Mutations in an antibody Fv against a Rhodobacterales coiled-coil protein

The starting design was an antibody Fv that sat against the helices of a coiled coil domain-containing protein from Rhodobacterales, using both its heavy chain (HC) and its light chain (LC). All structures here were modeled, so every effect on binding is a prediction, not a measurement.

Target sequence: MMDKDTYEKKLQAQLDQWQAEIEKLQAQAREATADMQGKYQEQIRELREKRDEMEAQYRKIHAAGADAWQDFKTGADKAWDDMATAMKSAWSRFG

Starting design: VH: QVQLQESGPGLVAPSQSLSITCTVSGFSLTDYSVNWVRQPPGKGLEWLGMINLADIEQYNSALKSRLSISKDNSKSQVFLKMNSLHTDDTARYYCARTVMLIMDYWGQGTTLTVSS VL: DIVLTQSPASLSASVGETVTITCRASGNIDDYLAWYQQKQGKSPQLLVYYADALADGVPSRFSGSGSGTQYSLKINSLQPEDFGSYYCQHYNDFPYTFGGGTKLEIK

The predicted pose of the binder on its target:
Amino acid sequence: MMDKDTYEKKLQAQLDQWQAEIEKLQAQAREATADMQGKYQEQIRELREKRDEMEAQYRKIHAAGADAWQDFKTGADKAWDDMATAMKSAWSRFG
Amino acid sequence: QVQLQESGPGLVAPSQSLSITCTVSGFSLTDYSVNWVRQPPGKGLEWLGMINLADIEQYNSALKSRLSISKDNSKSQVFLKMNSLHTDDTARYYCARTVMLIMDYWGQGTTLTVSS
Amino acid sequence: DIVLTQSPASLSASVGETVTITCRASGNIDDYLAWYQQKQGKSPQLLVYYADALADGVPSRFSGSGSGTQYSLKINSLQPEDFGSYYCQHYNDFPYTFGGGTKLEIK
């Protein structure tokens, strides 16, 4: 079973990596045609919403004690899966 | 221990170019983004730009035409370059690490004076 | 670009008092707001992020609040070490911008 600190570092690292990918999509959007810019912005909005949910789960785990943090793990895992799915969809669509 | 340290020329003439280096330790530039922020004497903070862990650059809108940020991951260095300096560019220049969108560790800053 | 307007620009208060500093954004920033403290001659230090989350090691007498375009930093029971300058900063989208700052001085 992964401990709290290791799990938190995993969440933090993955959030930073996905944020860098969102920023890459934002840069692509600035160079896109007017028609495509709307599609990029819609996708970026969705990714930011899922990132926000994962950040909220990270904050719950960070605030929890070493004995209680696992109560929040299911929510964090779901937010992780939702973000991973959305990110894969974005790259399939725009990559 | 996370540390960032800025180094630069100190004094530069107007119309010349600035190059400031941020040397980092205690973390890898492949894992974290770095921002540049400046503060003119007696004034507030102004965000200049950033380079993320995937080499994507972002810049202050008003300064974009004069700024360039780059890095060398193997040397643990981030570089800020600014062209066409004027006296209004006199400031303390900071680099700061970003985690989860937040500037959590800052360097001590280095002072640039632009004067004839 | 989002403009952040801080008020007041300066504030005098005594140890033990409670103060509130405000930050108004020119557009919705969706709680992507941080507060920094800067003591004279020192680098800024993060106090609050995501509008109301305290950074590690920050005393509980500090609290952030707000949403949309209106945000506040409250300091309960001021201590001598709290005097200095305070800045809000948004990170909703690029470019990031800072507020003009609030200088908190001892009365």
């Amino acid at each position: 079973m992964m401990d709290k600190d290791t799990y938190e570092k995993k969440l933090q690292a993955q959030l930073d990596q996905w944020q860098a990918e969102i920023e890459k999509l934002q840069a692509q959007a600035r160079e896109a045609t007017a028609d495509m810019q709307g599609k990029y912005q819609e996708q970026i909005r969705e990714l930011r919403e899922k990132r926000d949910e994962m950040e909220a789960q990270y904050r719950k785990i960070h605030a929890a004690g070493a004995d209680a943090w696992q109560d929040f793990k299911t929510g964090a895992d779901k937010a992780w899966d939702d973000m991973a799915t959305a990110m894969k969809s974005a790259w399939s669509r725009f990559g | 221990q996370v540390q960032l340290q800025e180094s630069g020329p100190g004094l530069v003439a107007p119309s010349q170019s600035l190059s400031i280096t941020c040397t980092v330790s205690g973390f890898s530039l492949t894992d974290y983004s770095v921002n540049w922020v400046r503060q003119p004497p007696g004034k507030g903070l102004e965000w200049l730009g950033m380079i993320n862990l995937a080499d994507i650059e972002q810049y202050n809108s008003a300064l974009k035409s004069r700024l360039s940020i780059s890095k060398d991951n193997s040397k643990s260095q981030v570089f800020l370059k600014m062209n066409s300096l004027h006296t209004d560019d006199t400031a303390r220049y900071y680099c700061a690490r970003t985690v989860m969108l937040i500037m959590d560790y800052w360097g001590q800053g280095t002072t640039l004076t632009v004067s004839s | 670009d989002i403009v952040l307007t801080q008020s007041p620009a300066s504030l005098s208060a005594s140890v033990g008092e409670t103060v509130t500093i405000t930050c108004r954004a020119s557009g919705n920033i969706d709680d992507y707001l941080a507060w920094y403290q800067q003591k004279q001659g020192k680098s800024p230090q993060l106090l609050v992020y995501y509008a109301d989350a305290l950074a590690d090691g920050v005393p509980s007498r500090f609290s952030g609040s707000g949403s949309g375009t209106q945000y506040s930093l409250k300091i309960n029971s001021l201590q001598p070490e709290d005097f200095g300058s305070y800045y809000c900063q948004h990170y909703n989208d690029f470019p990031y911008t800072f507020g003009g700052g609030t200088k908190l001085e001892i009365k």

Numbering is sequential along each chain, and residues without an HC or LC label belong to the target. In CDR-H2, HC Asn52, HC Leu53 and HC Ile56 lay along the target helix from Asp16 to Lys24, while HC Gln58 reached Arg30. In CDR-H3, HC Met100 nestled among Gln12, Leu15, Glu55 and Tyr58, flanked by HC Val99 and HC Leu101. The light chain met the stretch from Arg48 to His62, along with Glu23 and Gln26.

Serine in place of HC Leu53 was predicted to be severely damaging. The leucine had rested against target Asp16, Gln17 and Ala20, and the mutant had no reliable binding pose. A small polar side chain probably could not cover that piece of helix.

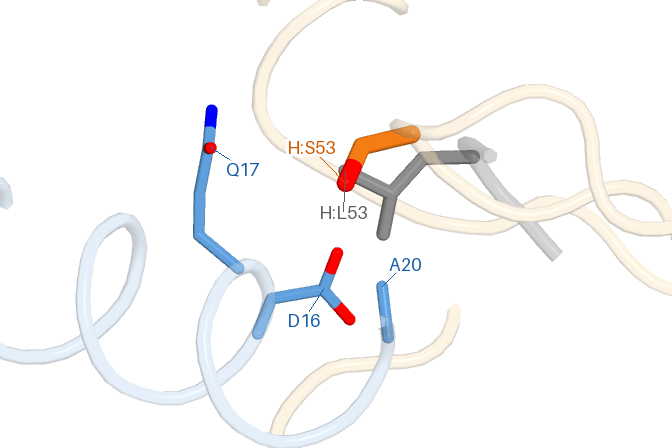
Serine in place of HC Leu53, with the old side chain gray, the new one orange, and target Asp16, Gln17 and Ala20 blue. Here and below, any dashes link polar atoms that lie close in one sampled model; only those that persist from model to model count as bonds in the text.

A design with isoleucine in place of HC Tyr32, glutamate in place of HC Met100 and phenylalanine in place of HC Leu101 was strongly disfavored by the calculation. The tyrosine had only grazed the target, whereas the leucine had leaned on Gln19 and the methionine had bridged two helical stretches. No dependable pose emerged. A carboxylate near target Leu15 and Glu55 was a plausible liability, but it was not tested alone.

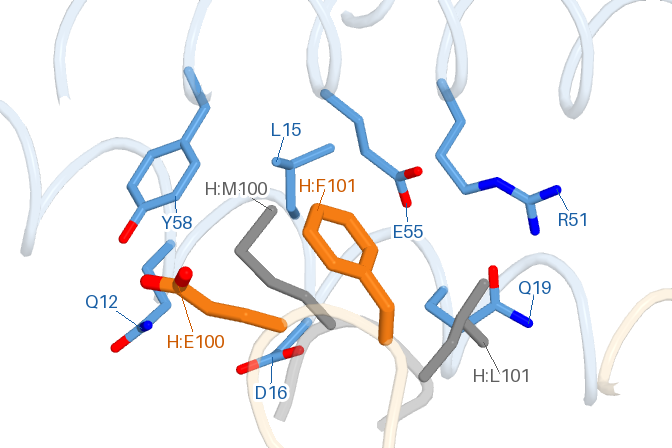
HC Glu100 and HC Phe101 overlaid on the parent pose, near target Leu15, Gln19, Glu55 and Tyr58.

Serine in place of LC Asn92 was predicted to be tolerated, with no clear gain, and was not kept. The side-chain hydrogen bond to target Arg48 disappeared while the backbone one survived, suggesting that the asparagine's amide added little.

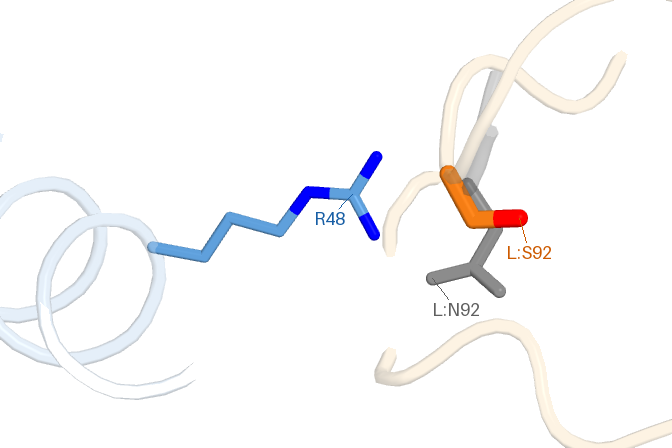
Serine in place of LC Asn92, beside target Arg48.

With tyrosine in place of HC Met50, the Fv was predicted to bind more weakly. The methionine had made only glancing contact with target Glu23. A rigid ring may have crowded the site, though the modeled complex was too uncertain to show this.

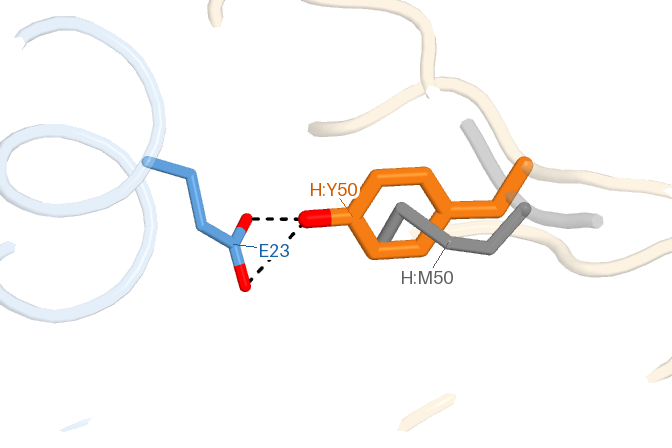
Tyrosine in place of HC Met50, beside target Glu23.

Tyrosine in place of HC Asn52, together with prolines in place of LC Tyr49 and LC Asp56, was predicted to be very damaging. The asparagine had hydrogen-bonded to target Glu23 and the aspartate to His62, while the framework tyrosine had brushed Arg59. The mutant could not be placed with confidence. Lost hydrogen bonds, added bulk and backbone strain from proline could all have contributed.

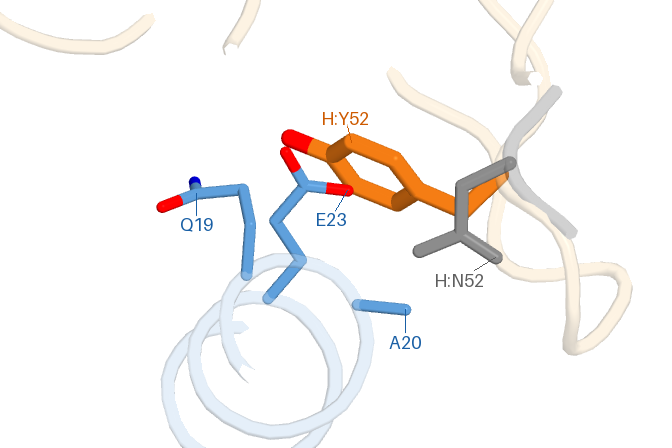
HC Tyr52 overlaid on the parent pose, with target Gln19, Ala20 and Glu23.

Valine in place of HC Leu53 was heavily disfavored by the calculation. The leucine's fit against target Asp16, Gln17 and Ala20 gave way to an unsettled pose. Hydrophobicity alone seemed insufficient, perhaps because the shorter, beta-branched valine lacked the reach.

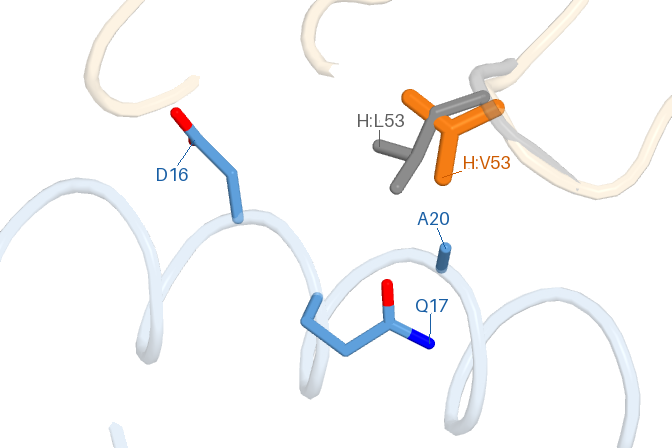
HC Val53 overlaid on the parent pose, with target Asp16, Gln17 and Ala20.

A design carrying histidine in place of HC Asp31, tyrosine in place of HC Asn52 and asparagine in place of HC Gln58 was predicted to bind more weakly. The aspartate had scarcely met target Asp16, but the other two original residues had hydrogen-bonded to Glu23 and Arg30. Changing their size may have broken those bonds, although no trustworthy pose was available to confirm it.

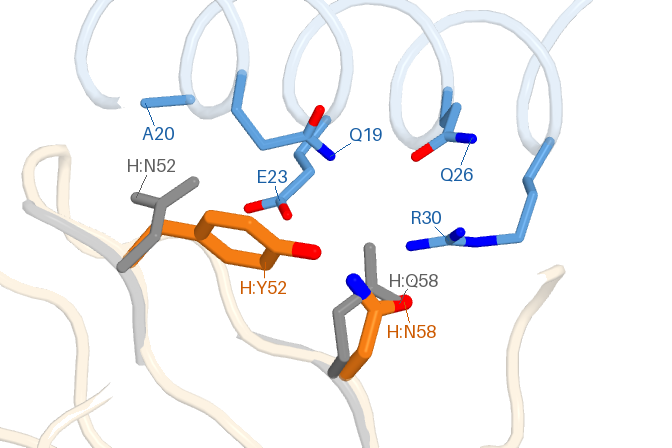
HC Tyr52 and HC Asn58 overlaid on the parent pose, near target Ala20, Glu23 and Arg30.

Glutamine in place of LC Tyr32 was predicted to be highly damaging. The tyrosine had hydrogen-bonded to target Arg51 and Asp52, and the mutant found no well-defined position. Glutamine can also form hydrogen bonds, but its shorter, neutral side chain was apparently a poor substitute.

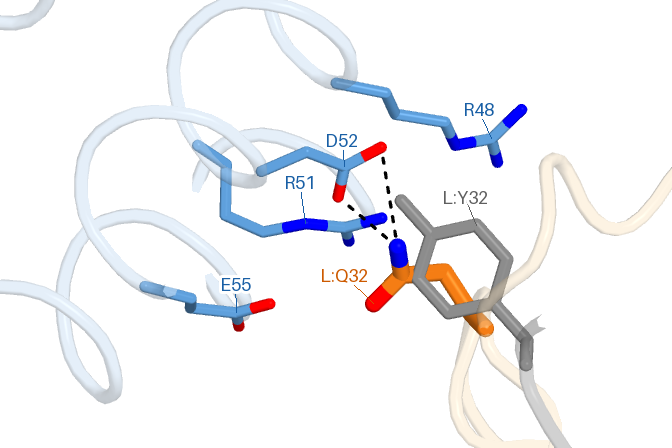
Glutamine in place of LC Tyr32, with target Arg48, Arg51, Asp52 and Glu55.

With lysine in place of LC Tyr32, the Fv was predicted to bind much more tightly, and this design became the parent sequence. A salt bridge to target Asp52 replaced the tyrosine's hydrogen bonds. The lysine also lay near the positive Arg51, and LC Asp30 now came close to the negative target Asp52, but the new ion pair seemingly outweighed both repulsions. The contrast with glutamine suggested that a positive charge on a long side chain was what mattered.

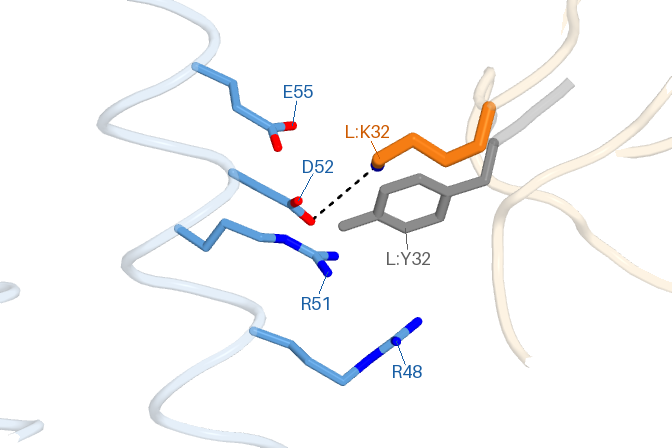
Lysine in place of LC Tyr32, with target Arg48, Arg51, Asp52 and Glu55.

Proline in place of HC Leu101 was strongly disfavored by the calculation relative to the new parent sequence. The leucine had lain against target Gln19, and no convincing complex formed without it. Proline may have both removed that packing and distorted CDR-H3 next to HC Met100.

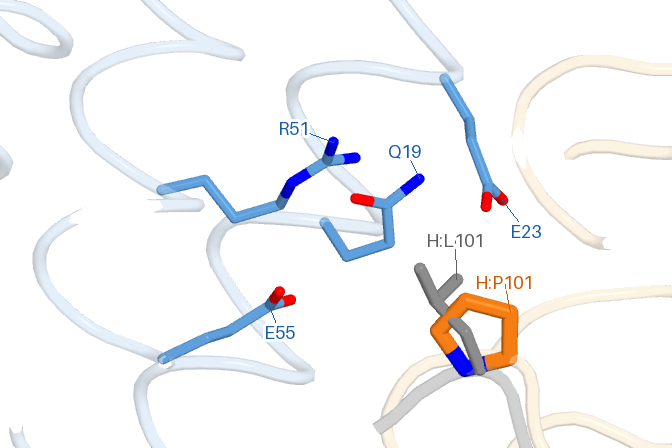
HC Pro101 overlaid on the parent pose, with target Gln19, Glu23, Arg51 and Glu55.

Methionine in place of HC Leu53, glutamate in place of HC Val99 and aspartate in place of LC Asn92 gave a design predicted to bind far more weakly. The leucine had covered the helix around target Ala20, the valine had touched Gln12, and the asparagine had bonded to Arg48. Aspartate might in principle pair with that arginine, but the pose was unreliable, and altering two packing residues may have cost more.

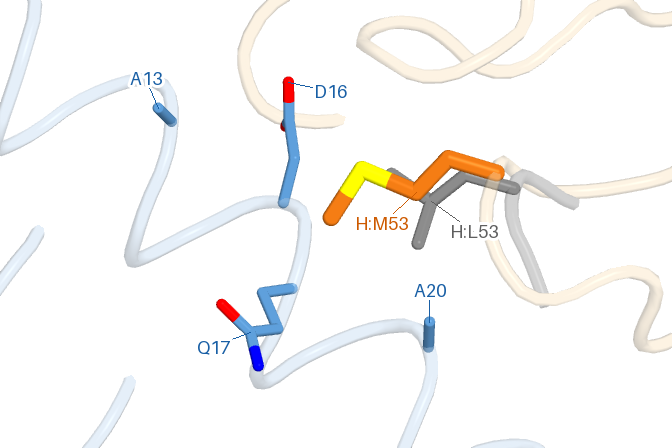
Methionine in place of HC Leu53, with target Ala13, Asp16, Gln17 and Ala20.

The combination of glutamate in place of HC Gln58 with histidines in place of LC Tyr50 and LC Asp52 was predicted to be advantageous, and all three entered the parent sequence. The glutamine had by then only skimmed target Glu23, Gln26 and Arg30, whereas HC Glu58 formed a salt bridge with Arg30. LC His50 kept the tyrosine's packing against Arg59 and added a hydrogen bond to it. In exchange, LC His52 gave up the aspartate's salt bridge to Arg59 and made no lasting contact, and HC Leu53 slipped off Gln17. The gains presumably exceeded the losses, but no single mutation could be credited.

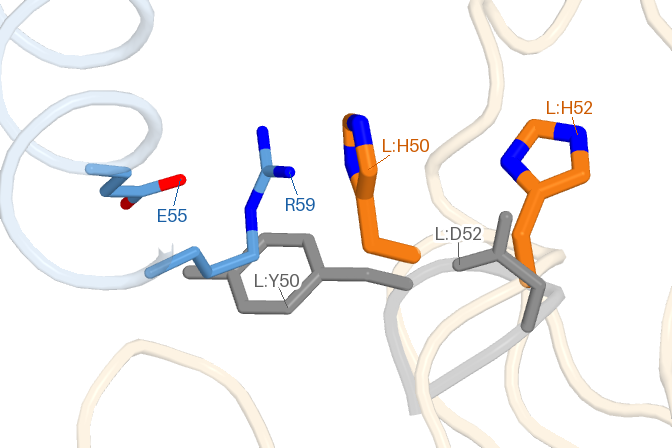
Histidines in place of LC Tyr50 and LC Asp52, with target Glu55 and Arg59.

Methionine in place of HC Asn52 was predicted to be severely damaging. The asparagine had sat against target Ala20 while hydrogen-bonding to Glu23, and the mutant's placement was uncertain. Methionine cannot donate that bond and may have been too long for the space.

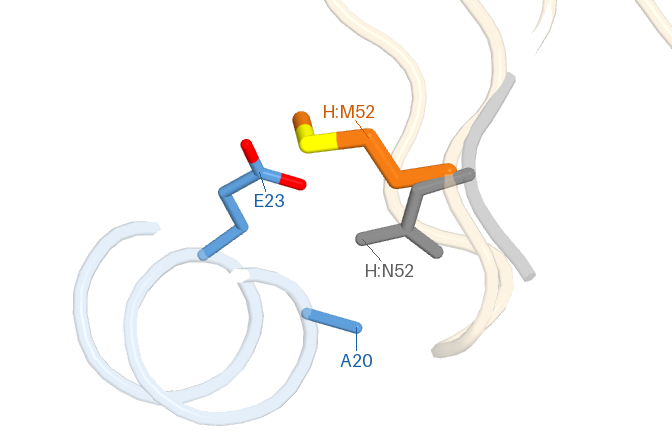
HC Met52 overlaid on the parent pose, with target Ala20 and Glu23.

A design with tyrosine in place of HC Leu53, glutamate in place of HC Met100 and leucine in place of LC Phe94 was sharply disfavored by the calculation. The original residues had packed, respectively, against target Asp16 and Ala20, the patch around Leu15 and Tyr58, and Glu23. With all three changed and no credible pose, the cause could not be narrowed down.

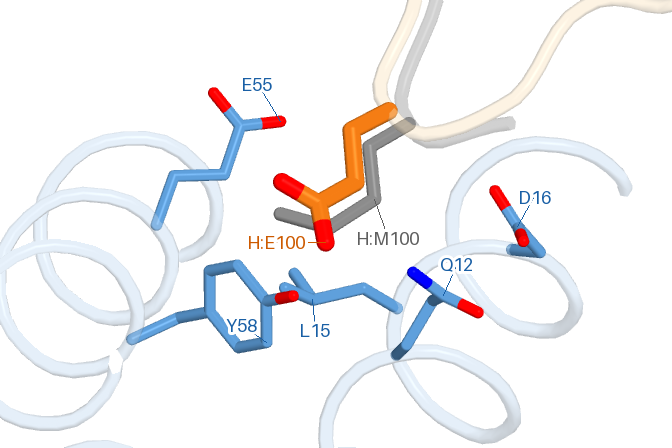
HC Glu100 overlaid on the parent pose, near target Gln12, Leu15, Glu55 and Tyr58.

With glutamines in place of LC His50 and LC Asp56 and serine in place of LC Asp93, the Fv was predicted to bind much more weakly. The first two positions had hydrogen-bonded to target Arg59 and His62, while the third had only marginal contact with Gln26 and Arg48. The pose became doubtful, possibly because the light chain lost its hold on that end of the site.

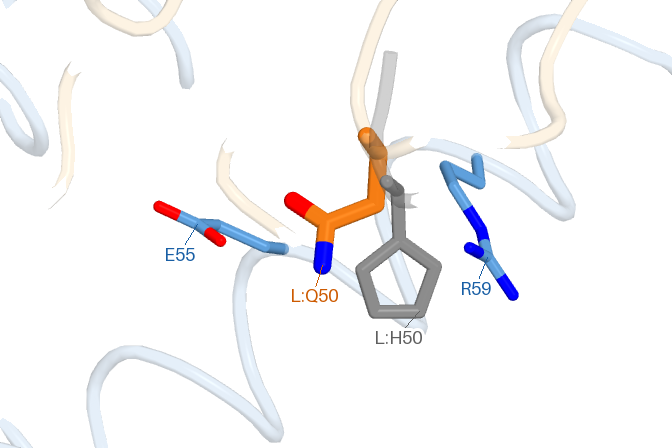
Glutamine in place of LC His50, with target Glu55 and Arg59.

Valine in place of HC Ile56 was favored by the calculation and joined the parent sequence. The smaller side chain still lay against target Glu23 and Lys24, and elsewhere HC Tyr32 gained a hydrogen bond to Gln12. The local contacts did not explain the gain, though trimming a carbon may have let the heavy chain settle differently.

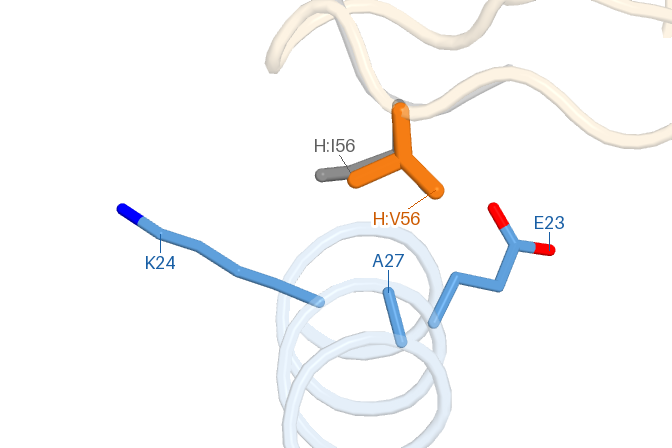
Valine in place of HC Ile56, with target Glu23, Lys24 and Ala27.

Leucine in place of LC Phe94, this time alone, was predicted to be damaging. The ring had pressed against target Glu23, whereas leucine kept no consistent contact, probably for lack of reach and flat surface. HC Leu53 picked up packing against Asp16, which evidently did not compensate.

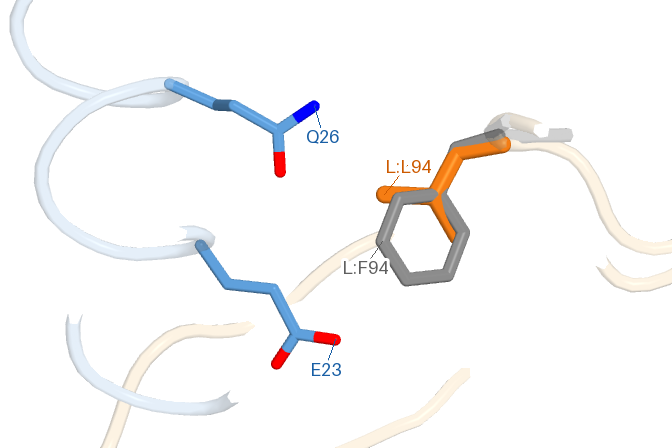
Leucine in place of LC Phe94, with target Glu23 and Gln26.

Tyrosine in place of HC Met50, now made in the updated parent sequence, was again disfavored by the calculation. Where methionine had hardly reached target Glu23, tyrosine packed against it and formed a hydrogen bond, and HC Leu53 gained contact with Asp16. These added contacts did not account for the result; crowding or the cost of burying the carboxylate might have.

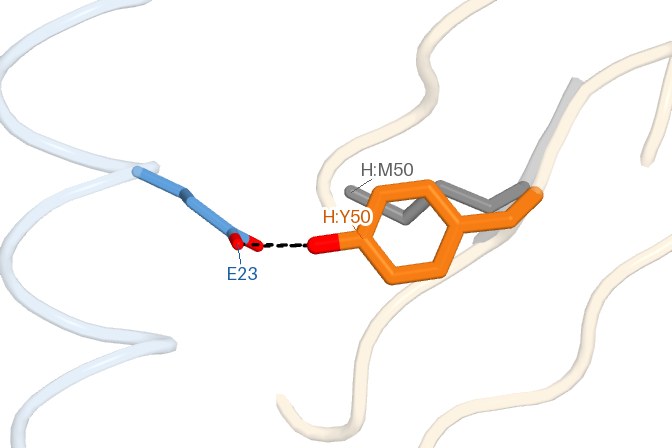
Tyrosine in place of HC Met50, next to target Glu23.

The best design overall carried HC Val56, HC Glu58, LC Lys32, LC His50 and LC His52. It had a confidently modeled interface and was predicted to bind far more tightly than the starting design.

Final design: VH: QVQLQESGPGLVAPSQSLSITCTVSGFSLTDYSVNWVRQPPGKGLEWLGMINLADVEEYNSALKSRLSISKDNSKSQVFLKMNSLHTDDTARYYCARTVMLIMDYWGQGTTLTVSS VL: DIVLTQSPASLSASVGETVTITCRASGNIDDKLAWYQQKQGKSPQLLVYHAHALADGVPSRFSGSGSGTQYSLKINSLQPEDFGSYYCQHYNDFPYTFGGGTKLEIK

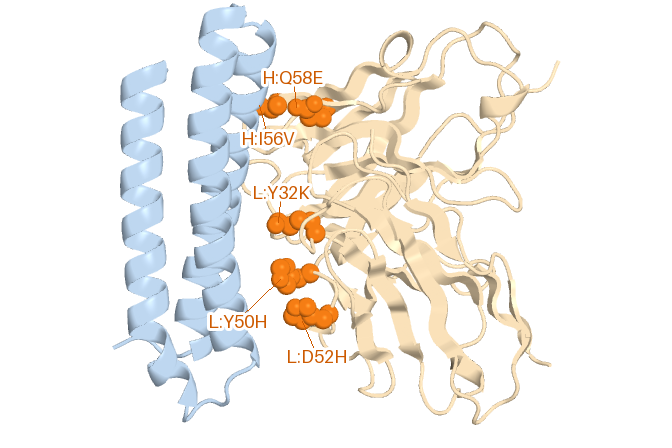
The whole final complex, with the target pale blue, the binder pale orange and the side chains that differ from the start as orange spheres.

Against this target, the predictions favored well-fitted nonpolar packing: HC Met100 among Gln12, Leu15, Glu55 and Tyr58, HC Val99 on Gln12, HC Leu101 on Gln19, a full-length leucine at HC 53 over Ala20, and an aromatic ring at LC 94 against Glu23. They also favored a small hydrogen-bonding amide at HC 52 for Glu23, and valine over isoleucine at HC 56.

Around that core, they favored partners for the target's charged residues. The clearest case was lysine at LC 32 facing target Asp52. Glutamate at HC 58 for Arg30 and histidine at LC 50 for Arg59 were supported only as a set with LC His52. LC Asp56 retained its bond to His62, while LC 92 could hold Arg48 through its backbone and accepted serine.

The predictions argued against shortening HC Leu53 or putting a bulky residue at HC 52, tyrosine at HC 50, proline at HC 101, glutamine at LC 32 or leucine at LC 94. Glutamate in the nonpolar tip of CDR-H3 also looked unfavorable, although it appeared only alongside other mutations.